# Designing a minibinder against SUMO

A tyrosine on a helix, surrounded by hydrophobic side chains, marks this site on the small ubiquitin-related modifier (SUMO) of Boreoeutheria. What should a 94-residue minibinder place against it?

Target sequence: MANKKPKEGVKTENNDHINLKVAVQFKIKRHTPLSKLMKAYCERQGLSMRQIRFRFNGQPINETDTPAQLKMEDEDTIDVFQQKTGGVY

Starting binder: SDDDNFVVTIFDDGTITIKRARVVDEDEVPPAVAAAFRRPANVVRINGPDGEVIIEKDPDLGAIFVKDINTGIAYLRLPDGEIVEFDADDDDDD

Folding the sequences together gives this model.
Amino acid sequence: MANKKPKEGVKTENNDHINLKVAVQFKIKRHTPLSKLMKAYCERQGLSMRQIRFRFNGQPINETDTPAQLKMEDEDTIDVFQQKTGGVY
Amino acid sequence: SDDDNFVVTIFDDGTITIKRARVVDEDEVPPAVAAAFRRPANVVRINGPDGEVIIEKDPDLGAIFVKDINTGIAYLRLPDGEIVEFDADDDDDD
């Protein structure tokens, strides 16, 4: 029974497959501002909203944008980036 | 109403995915999934006569995720008891 699945270290180059471990799942509505998602992400990751940026289809997401306004569809993804310069300049 | 809900999944690598979800009644939940909601384990894989499911519970959020391995359909039970259904394995558009 100790013969088990790899716990980590699995590298997959295709992100469409669910080989990745899930950290958190929650529900939002299509007219809910994405600030709710951003705050939930930061709270779970222990990060400040100022330290990260969210992008959809390569474009920055504003806190007031909603899934409806961005025309998000099933299976879409949001990209998260840390600010390289936690300070200014 | 049924088009109003998304389940957001955040993976360990920081990837965020969006899946359309619909609210379902307890009657719509398969028996294996309903049994999985009652199990105490945080993460477990169950292979039983009614099918195989994966359970992930988030004790901080009070949400319970159950995925039916055979269909790829998943259920998320929210802290208020609401259950939403979404297709967790739809990894291509064909």

Every structure and binding change here comes from computation, and none has been checked by experiment.

The binder's first two strands pair with the target's backbone. Each design is built on, and compared with, the template, meaning the best binder so far. Residues belong to the binder unless marked as the target's.

## Phe11 to Tyr, Glu56 to Gln, Asp58 to Leu, Leu61 to Pro

Problem: Are these substitutions neutral as far as binding goes?

Solution: Yes, they are predicted to be about neutral, and the template stays. On strand 1, Tyr11 keeps target Val22 and trades target Leu20 for Lys21. On strand 4, Gln56 and Leu58 settle against target Val22 and Val24 respectively, while loop residue Pro61 loses a faint contact. These small changes may cancel.

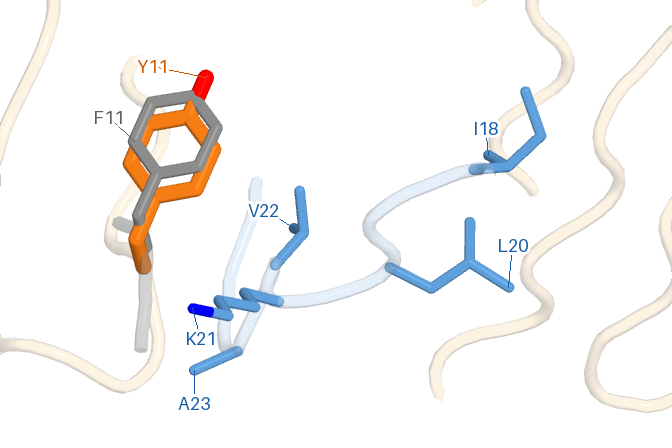
Phe11 to Tyr near target Leu20, Lys21 and Val22, with the old side chain gray, the new one orange and target residues blue. In every panel, a dashed line is a polar contact in that particular model; the discussion ignores those that don't recur across predictions.

## Val43 to Phe, Glu56 to Arg

Problem: What happens to affinity when Val43 to Phe and Glu56 to Arg are introduced?

Solution: Predicted affinity rises, and this becomes the template. On strand 3, Phe43 reaches target Ile18, where valine had no lasting contact. Arg56 rests against target Val22, which glutamate only grazed. Either larger side chain could help by covering hydrophobic surface.

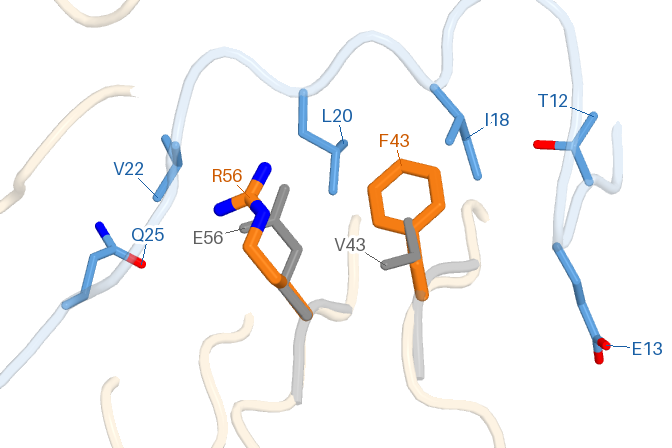
Val43 to Phe and Glu56 to Arg near target Ile18, Val22 and Gln25, with the old binder laid onto the new pose.

## Arg20 to Lys, Pro49 to Lys, Asp94 to Glu

Problem: Judge this variant: does binding drop?

Solution: No, modelled binding holds steady, and the template stays. On strand 2, Lys20 loses arginine's salt bridge to target Glu73 but still hydrogen-bonds to target Asp74, so that bridge seems dispensable. Loop positions 49 and 94 remain off the interface.

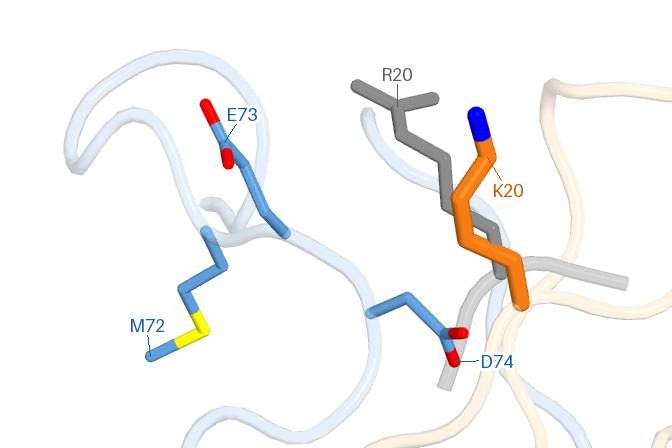
Arg20 to Lys beside target Met72, Glu73 and Asp74.

## Val44 to Ala, Asn47 to Tyr

Problem: Is the variant with Val44 to Ala and Asn47 to Tyr predicted to bind more strongly?

Solution: No, it appears comparable and is not kept. Both positions lie on strand 3. Ala44 only brushes the target, as valine did, while Tyr47 newly meets target Lys7, Gly9 and Lys11. Ordering that probably flexible tail may cost what it earns, and Asp4 also loses a salt bridge to target Arg30.

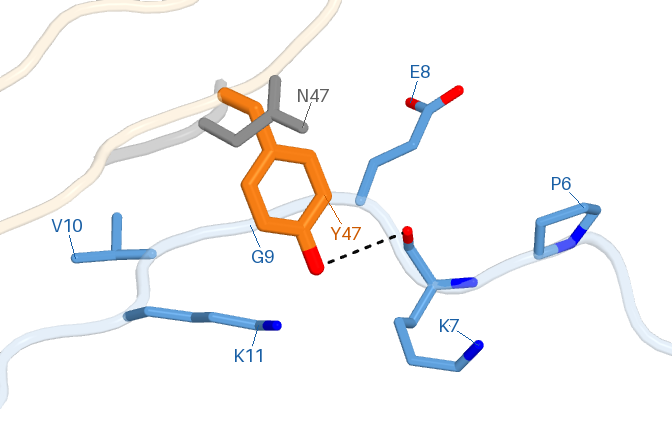
Asn47 to Tyr alongside target residues Pro6 through Lys11.

## Val8 to Gln, Val84 to Tyr

Problem: Is pairing Val8 to Gln with Val84 to Tyr a neutral change?

Solution: No, it is predicted to be highly detrimental and is discarded. The variant has no reliable pose, so its contacts are unknown. In the template, Val8 on strand 1 nestles among target Phe26, Ile28 and Leu37, plausibly a poor home for a polar amide. Val84 on strand 7 only skims target Lys27, but its replacement could also contribute.

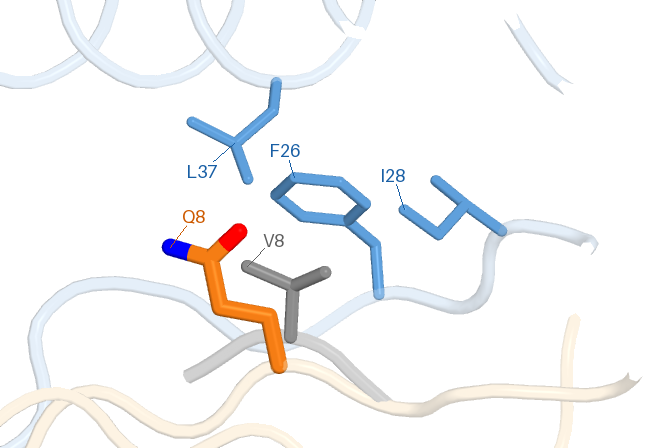
Val8 to Gln near target Phe26, Ile28 and Leu37, with the variant laid onto the earlier pose.

## Phe11 to Leu, Ile16 to Val, Arg45 to Ile, Asp58 to Leu

Problem: What do these substitutions do to affinity?

Solution: Predicted affinity falls steeply, and the template stays. No dependable pose emerges, so we can reason only from the old contacts. Ile16 on strand 2 sits among target Leu37, Tyr41, Phe54, Ile78 and Val80, where valine might leave a gap. The variant also removes the Phe11 ring and Asp58's salt bridge to target Arg44. Arg45 had no lasting contact.

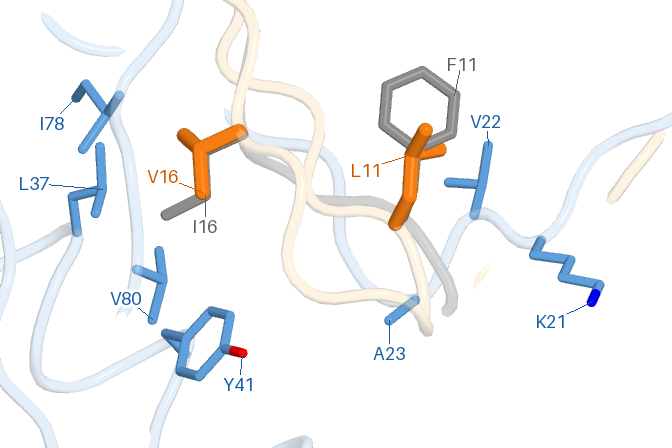
Ile16 to Val and Phe11 to Leu near target Val22, Leu37, Tyr41 and Ile78.

## Thr17 to Tyr, Ile18 to Phe, Lys19 to Arg, Leu76 to Tyr

Problem: Does binding drop in this variant?

Solution: Yes, computed binding drops, and the template stays. On strand 2, Tyr17 gains target Glu75, Phe18 reaches target Leu34, Leu37 and Met72, and Arg19 keeps a salt bridge to target Asp74 but not Glu75. On strand 6, Tyr76 leaves target Phe26 for Gln25. The pose shifts and Val8 loses target Leu37, suggesting that the added bulk disturbs the fit.

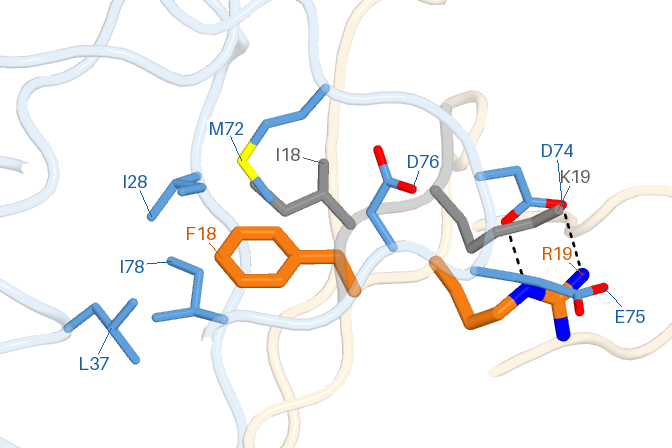
Ile18 to Phe and Lys19 to Arg near target Leu37, Met72, Asp74 and Glu75.

## Ile10 to Gln, Phe65 to Arg

Problem: Should we expect stronger binding from Ile10 to Gln with Phe65 to Arg?

Solution: No, predicted binding is far weaker, and neither is kept. On strand 1, Gln10 retains the backbone hydrogen bonds and still touches target Val24 and Tyr41, but loses target Phe26 and Ala40. This hydrophobic patch probably suits isoleucine better. On strand 5, Arg65 adds a hydrogen bond to target Gln25, which does not rescue the pair.

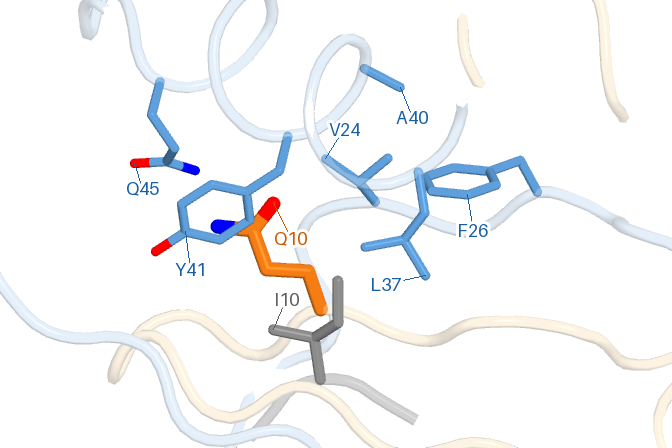
Ile10 to Gln among target Val24, Phe26, Ala40 and Tyr41.

## Lys19 to Arg, Asp25 to Pro, Lys57 to Arg

Problem: Does this trio leave binding unchanged?

Solution: No, it is predicted to be beneficial and becomes the template. The contacts do not explain why. Arg19 still touches target Glu75 but lacks lysine's salt bridges to target Asp74 and Glu75, while Pro25 and Arg57 make no lasting contact. Proline might stiffen its loop, but that is conjecture.

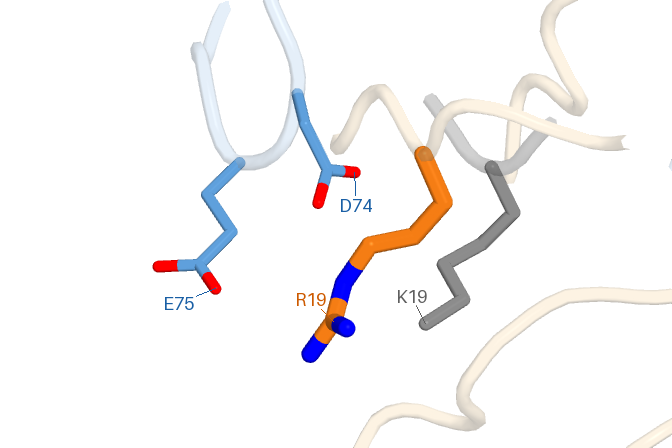
Lys19 to Arg beside target Asp74 and Glu75.

## Asp4 to Val, Val44 to His

Problem: How does affinity respond to Asp4 to Val and Val44 to His?

Solution: Modelled affinity falls sharply, and the template stays. In the loop before strand 1, Val4 still touches target Arg30, but its backbone hydrogen bond moves from that residue to target Ile28. His44 loses a faint contact with target Pro6. The pose shifts, perhaps because the strand's end is anchored differently.

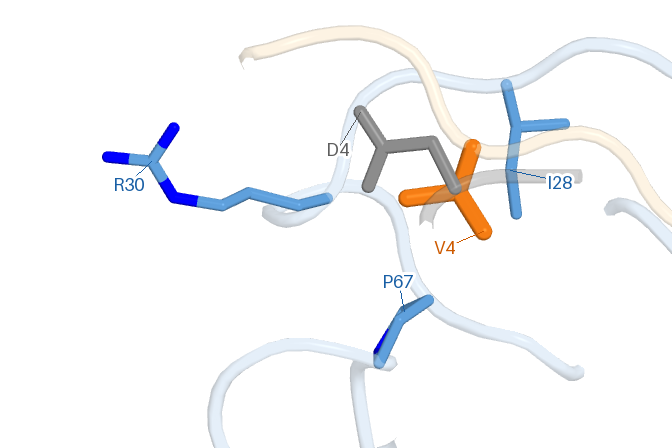
Asp4 to Val near target Ile28, Arg30 and Pro67, with the old binder laid onto the new pose.

## Ile18 to Leu, Asp27 to Ser, Ala41 to Gly, Ala63 to Val

Problem: Judge these substitutions: does binding fall?

Solution: No, predicted binding climbs, giving a new template. Leu18 keeps its backbone bonds to target Glu75 and Asp76 while its side chain moves from target Asp76 to Ile78, a more natural hydrophobic partner. Loop residues Ser27 and Gly41 stay off the interface, and Val63 on strand 5 only grazes target Gln25. Leucine is a plausible cause, though it is not tested alone.

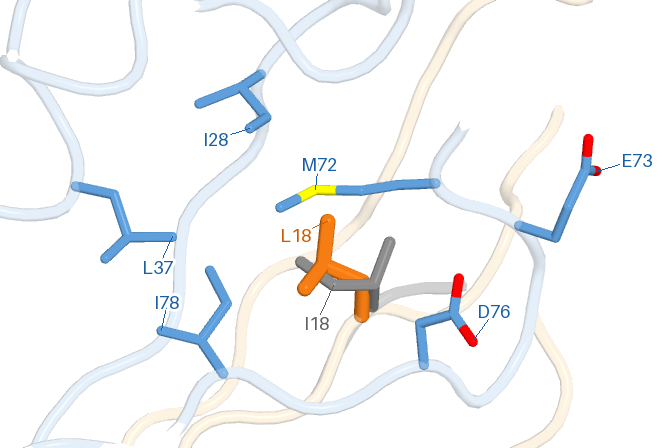
Ile18 to Leu near target Leu37, Met72, Asp76 and Ile78.

## Ile10 to Met, Arg39 to Asn, Leu76 to Tyr

Problem: Is this variant predicted to bind more tightly?

Solution: No, it appears to bind much more weakly and is set aside. Met10 adds target Phe26 and Leu37 to its contacts, but the pose shifts and Tyr76 again leaves target Phe26. Loop position 39 touches nothing steadily. Since glutamine at position 10 also accompanies a predicted loss, isoleucine's branched shape may matter alongside its hydrophobicity.

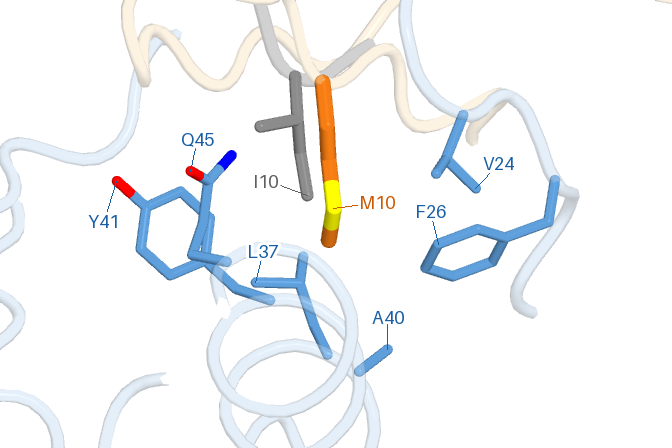
Ile10 to Met among target Val24, Phe26, Leu37 and Tyr41.

## Phe11 to Met, Arg39 to Gln, Arg56 to Trp

Problem: Is this combination neutral for binding?

Solution: No, it is predicted to be detrimental, and the template stays. Met11 keeps target Lys21 and Val22, and Gln39 just reaches target Val10. Trp56 gives up arginine's hydrogen bond to target Gln25 and most of its contact with target Val22, a possible source of the loss.

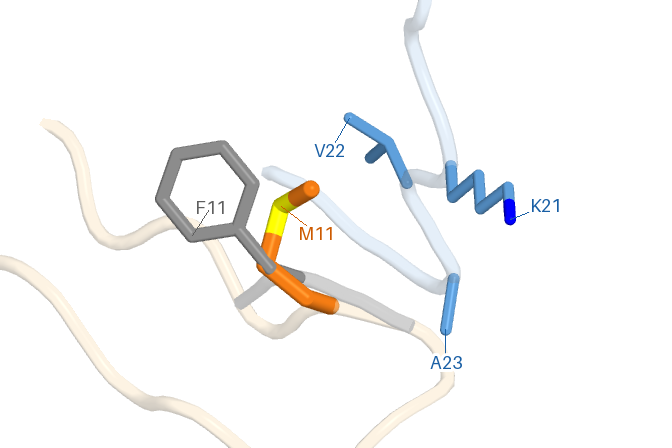
Phe11 to Met beside target Lys21, Val22 and Ala23.

## Arg56 to Lys, Phe86 to Leu

Problem: What becomes of affinity with Arg56 to Lys and Phe86 to Leu?

Solution: Computed affinity falls a long way, and neither is kept. Lys56 preserves the charge but loses target Val22 and Gln25 as the pose shifts, so arginine's reach and hydrogen bonding may be what count. Leu86 on strand 7 loses only a faint contact with target Gln25, though it could also affect the binder's fold.

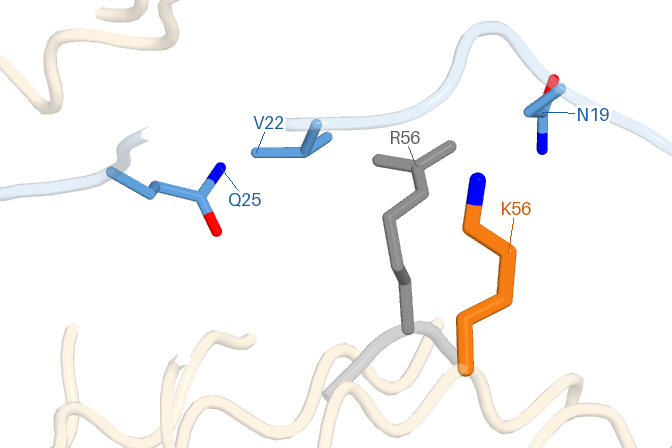
Arg56 to Lys near target Asn19, Val22 and Gln25.

## Phe11 to Tyr, Ile16 to Met, Val63 to Ala, Glu82 to Thr

Problem: Does binding decline with these substitutions?

Solution: Yes, predicted binding declines greatly, and the template stays. Met16 loses target Leu37, Thr82 on strand 7 forfeits the salt bridge to target Lys27, and Ala63 withdraws from target Gln25. Val8 and Leu76 both lose target Phe26. Tyr11 trades target Lys21 for Leu20, but appeared in a neutral design earlier, making it a weaker suspect.

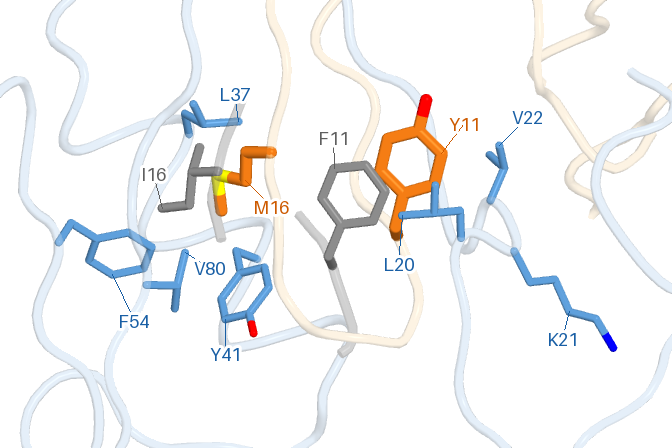
Ile16 to Met and Phe11 to Tyr near target Val22, Leu37, Tyr41 and Phe54.

## Leu18 to Met, Leu61 to Phe, Leu76 to Glu

Problem: Is binding expected to strengthen when these leucines are replaced?

Solution: No, it is expected to weaken greatly, and the variant is dropped. The pose shifts, and Met18 leaves target Ile78 for Leu37, Met72 and Asp76. Phe61 abandons target Val24 and Phe26 for Ala23, while Glu76 trades target Phe26 for a hydrogen bond to Gln25. Uncovering that aromatic ring is probably costly.

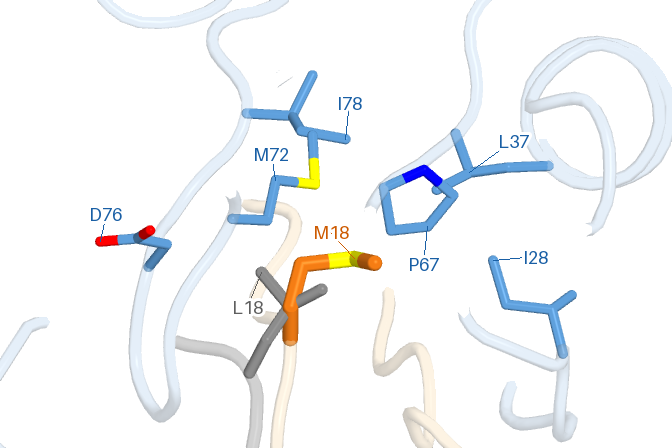
Leu18 to Met near target Leu37, Met72 and Ile78, with the old binder laid onto the new pose.

## Asp12 to Thr, Pro49 to Leu, Glu82 to Arg

Problem: Are these changes neutral for binding?

Solution: No, they are predicted to be very harmful, and the template stays. No trustworthy pose is found. In the template, loop residue Asp12 makes a backbone hydrogen bond to target Lys21, Glu82 pairs with target Lys27, and Pro49 only brushes target Pro6. Removing both acids, and putting a positive charge near target Lys27, could explain the loss.

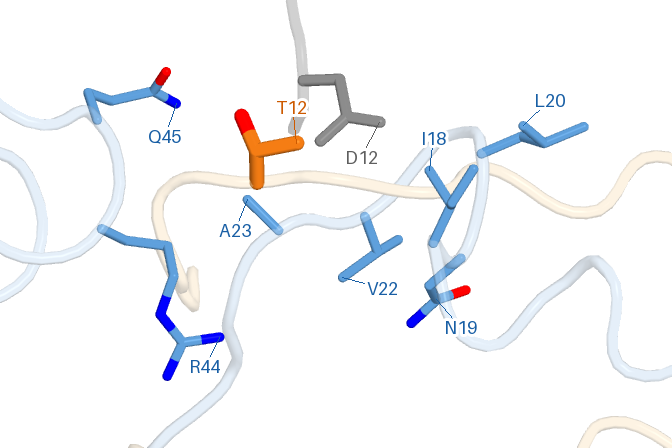
Asp12 to Thr near target Leu20, Val22 and Arg44, with the variant laid onto the earlier pose.

## The resulting binder

The best design carries Ile18 to Leu, Lys19 to Arg, Asp25 to Pro, Asp27 to Ser, Ala41 to Gly, Val43 to Phe, Glu56 to Arg, Lys57 to Arg and Ala63 to Val. It is predicted to bind far better than the starting binder, with a confidently modelled interface.

Final binder: SDDDNFVVTIFDDGTITLRRARVVPESEVPPAVAAAFRRPGNFVRINGPDGEVIIRRDPDLGVIFVKDINTGIAYLRLPDGEIVEFDADDDDDD

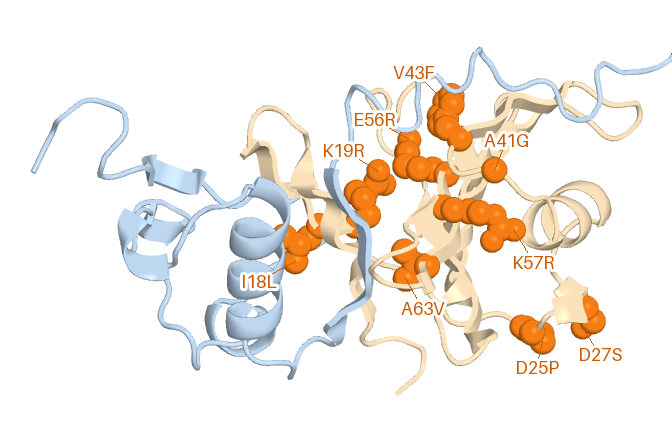
The final complex, with the target pale blue, the binder pale orange and side chains that differ from the start as orange spheres.

## What this target wants

Every design changes several residues, so preferences at single positions are inferences. The predictions favor two backbone-paired strands carrying branched hydrophobic side chains: Val8 against target Phe26, Ile28 and Leu37, Ile10 and Ile16 against target Tyr41, and Leu18 against target Ile78. Around them, they favor an aromatic residue at 11, leucines at 61 and 76 covering target Phe26, and Arg56 reaching target Val22 and Gln25.

At the rim, the favored arrangement keeps Asp4, Asp12 and Glu82 near target Arg30, Lys21 and Lys27 respectively, with basic residues at 19 and 20 facing the target's acidic loop.

The predictions argue against glutamine at 8 or 10, methionine at 10, 16 or 18, a smaller residue at 16, and tyrosine or glutamate at 76. They give little reward for extra contacts that reach the target's tail or come with a shifted pose.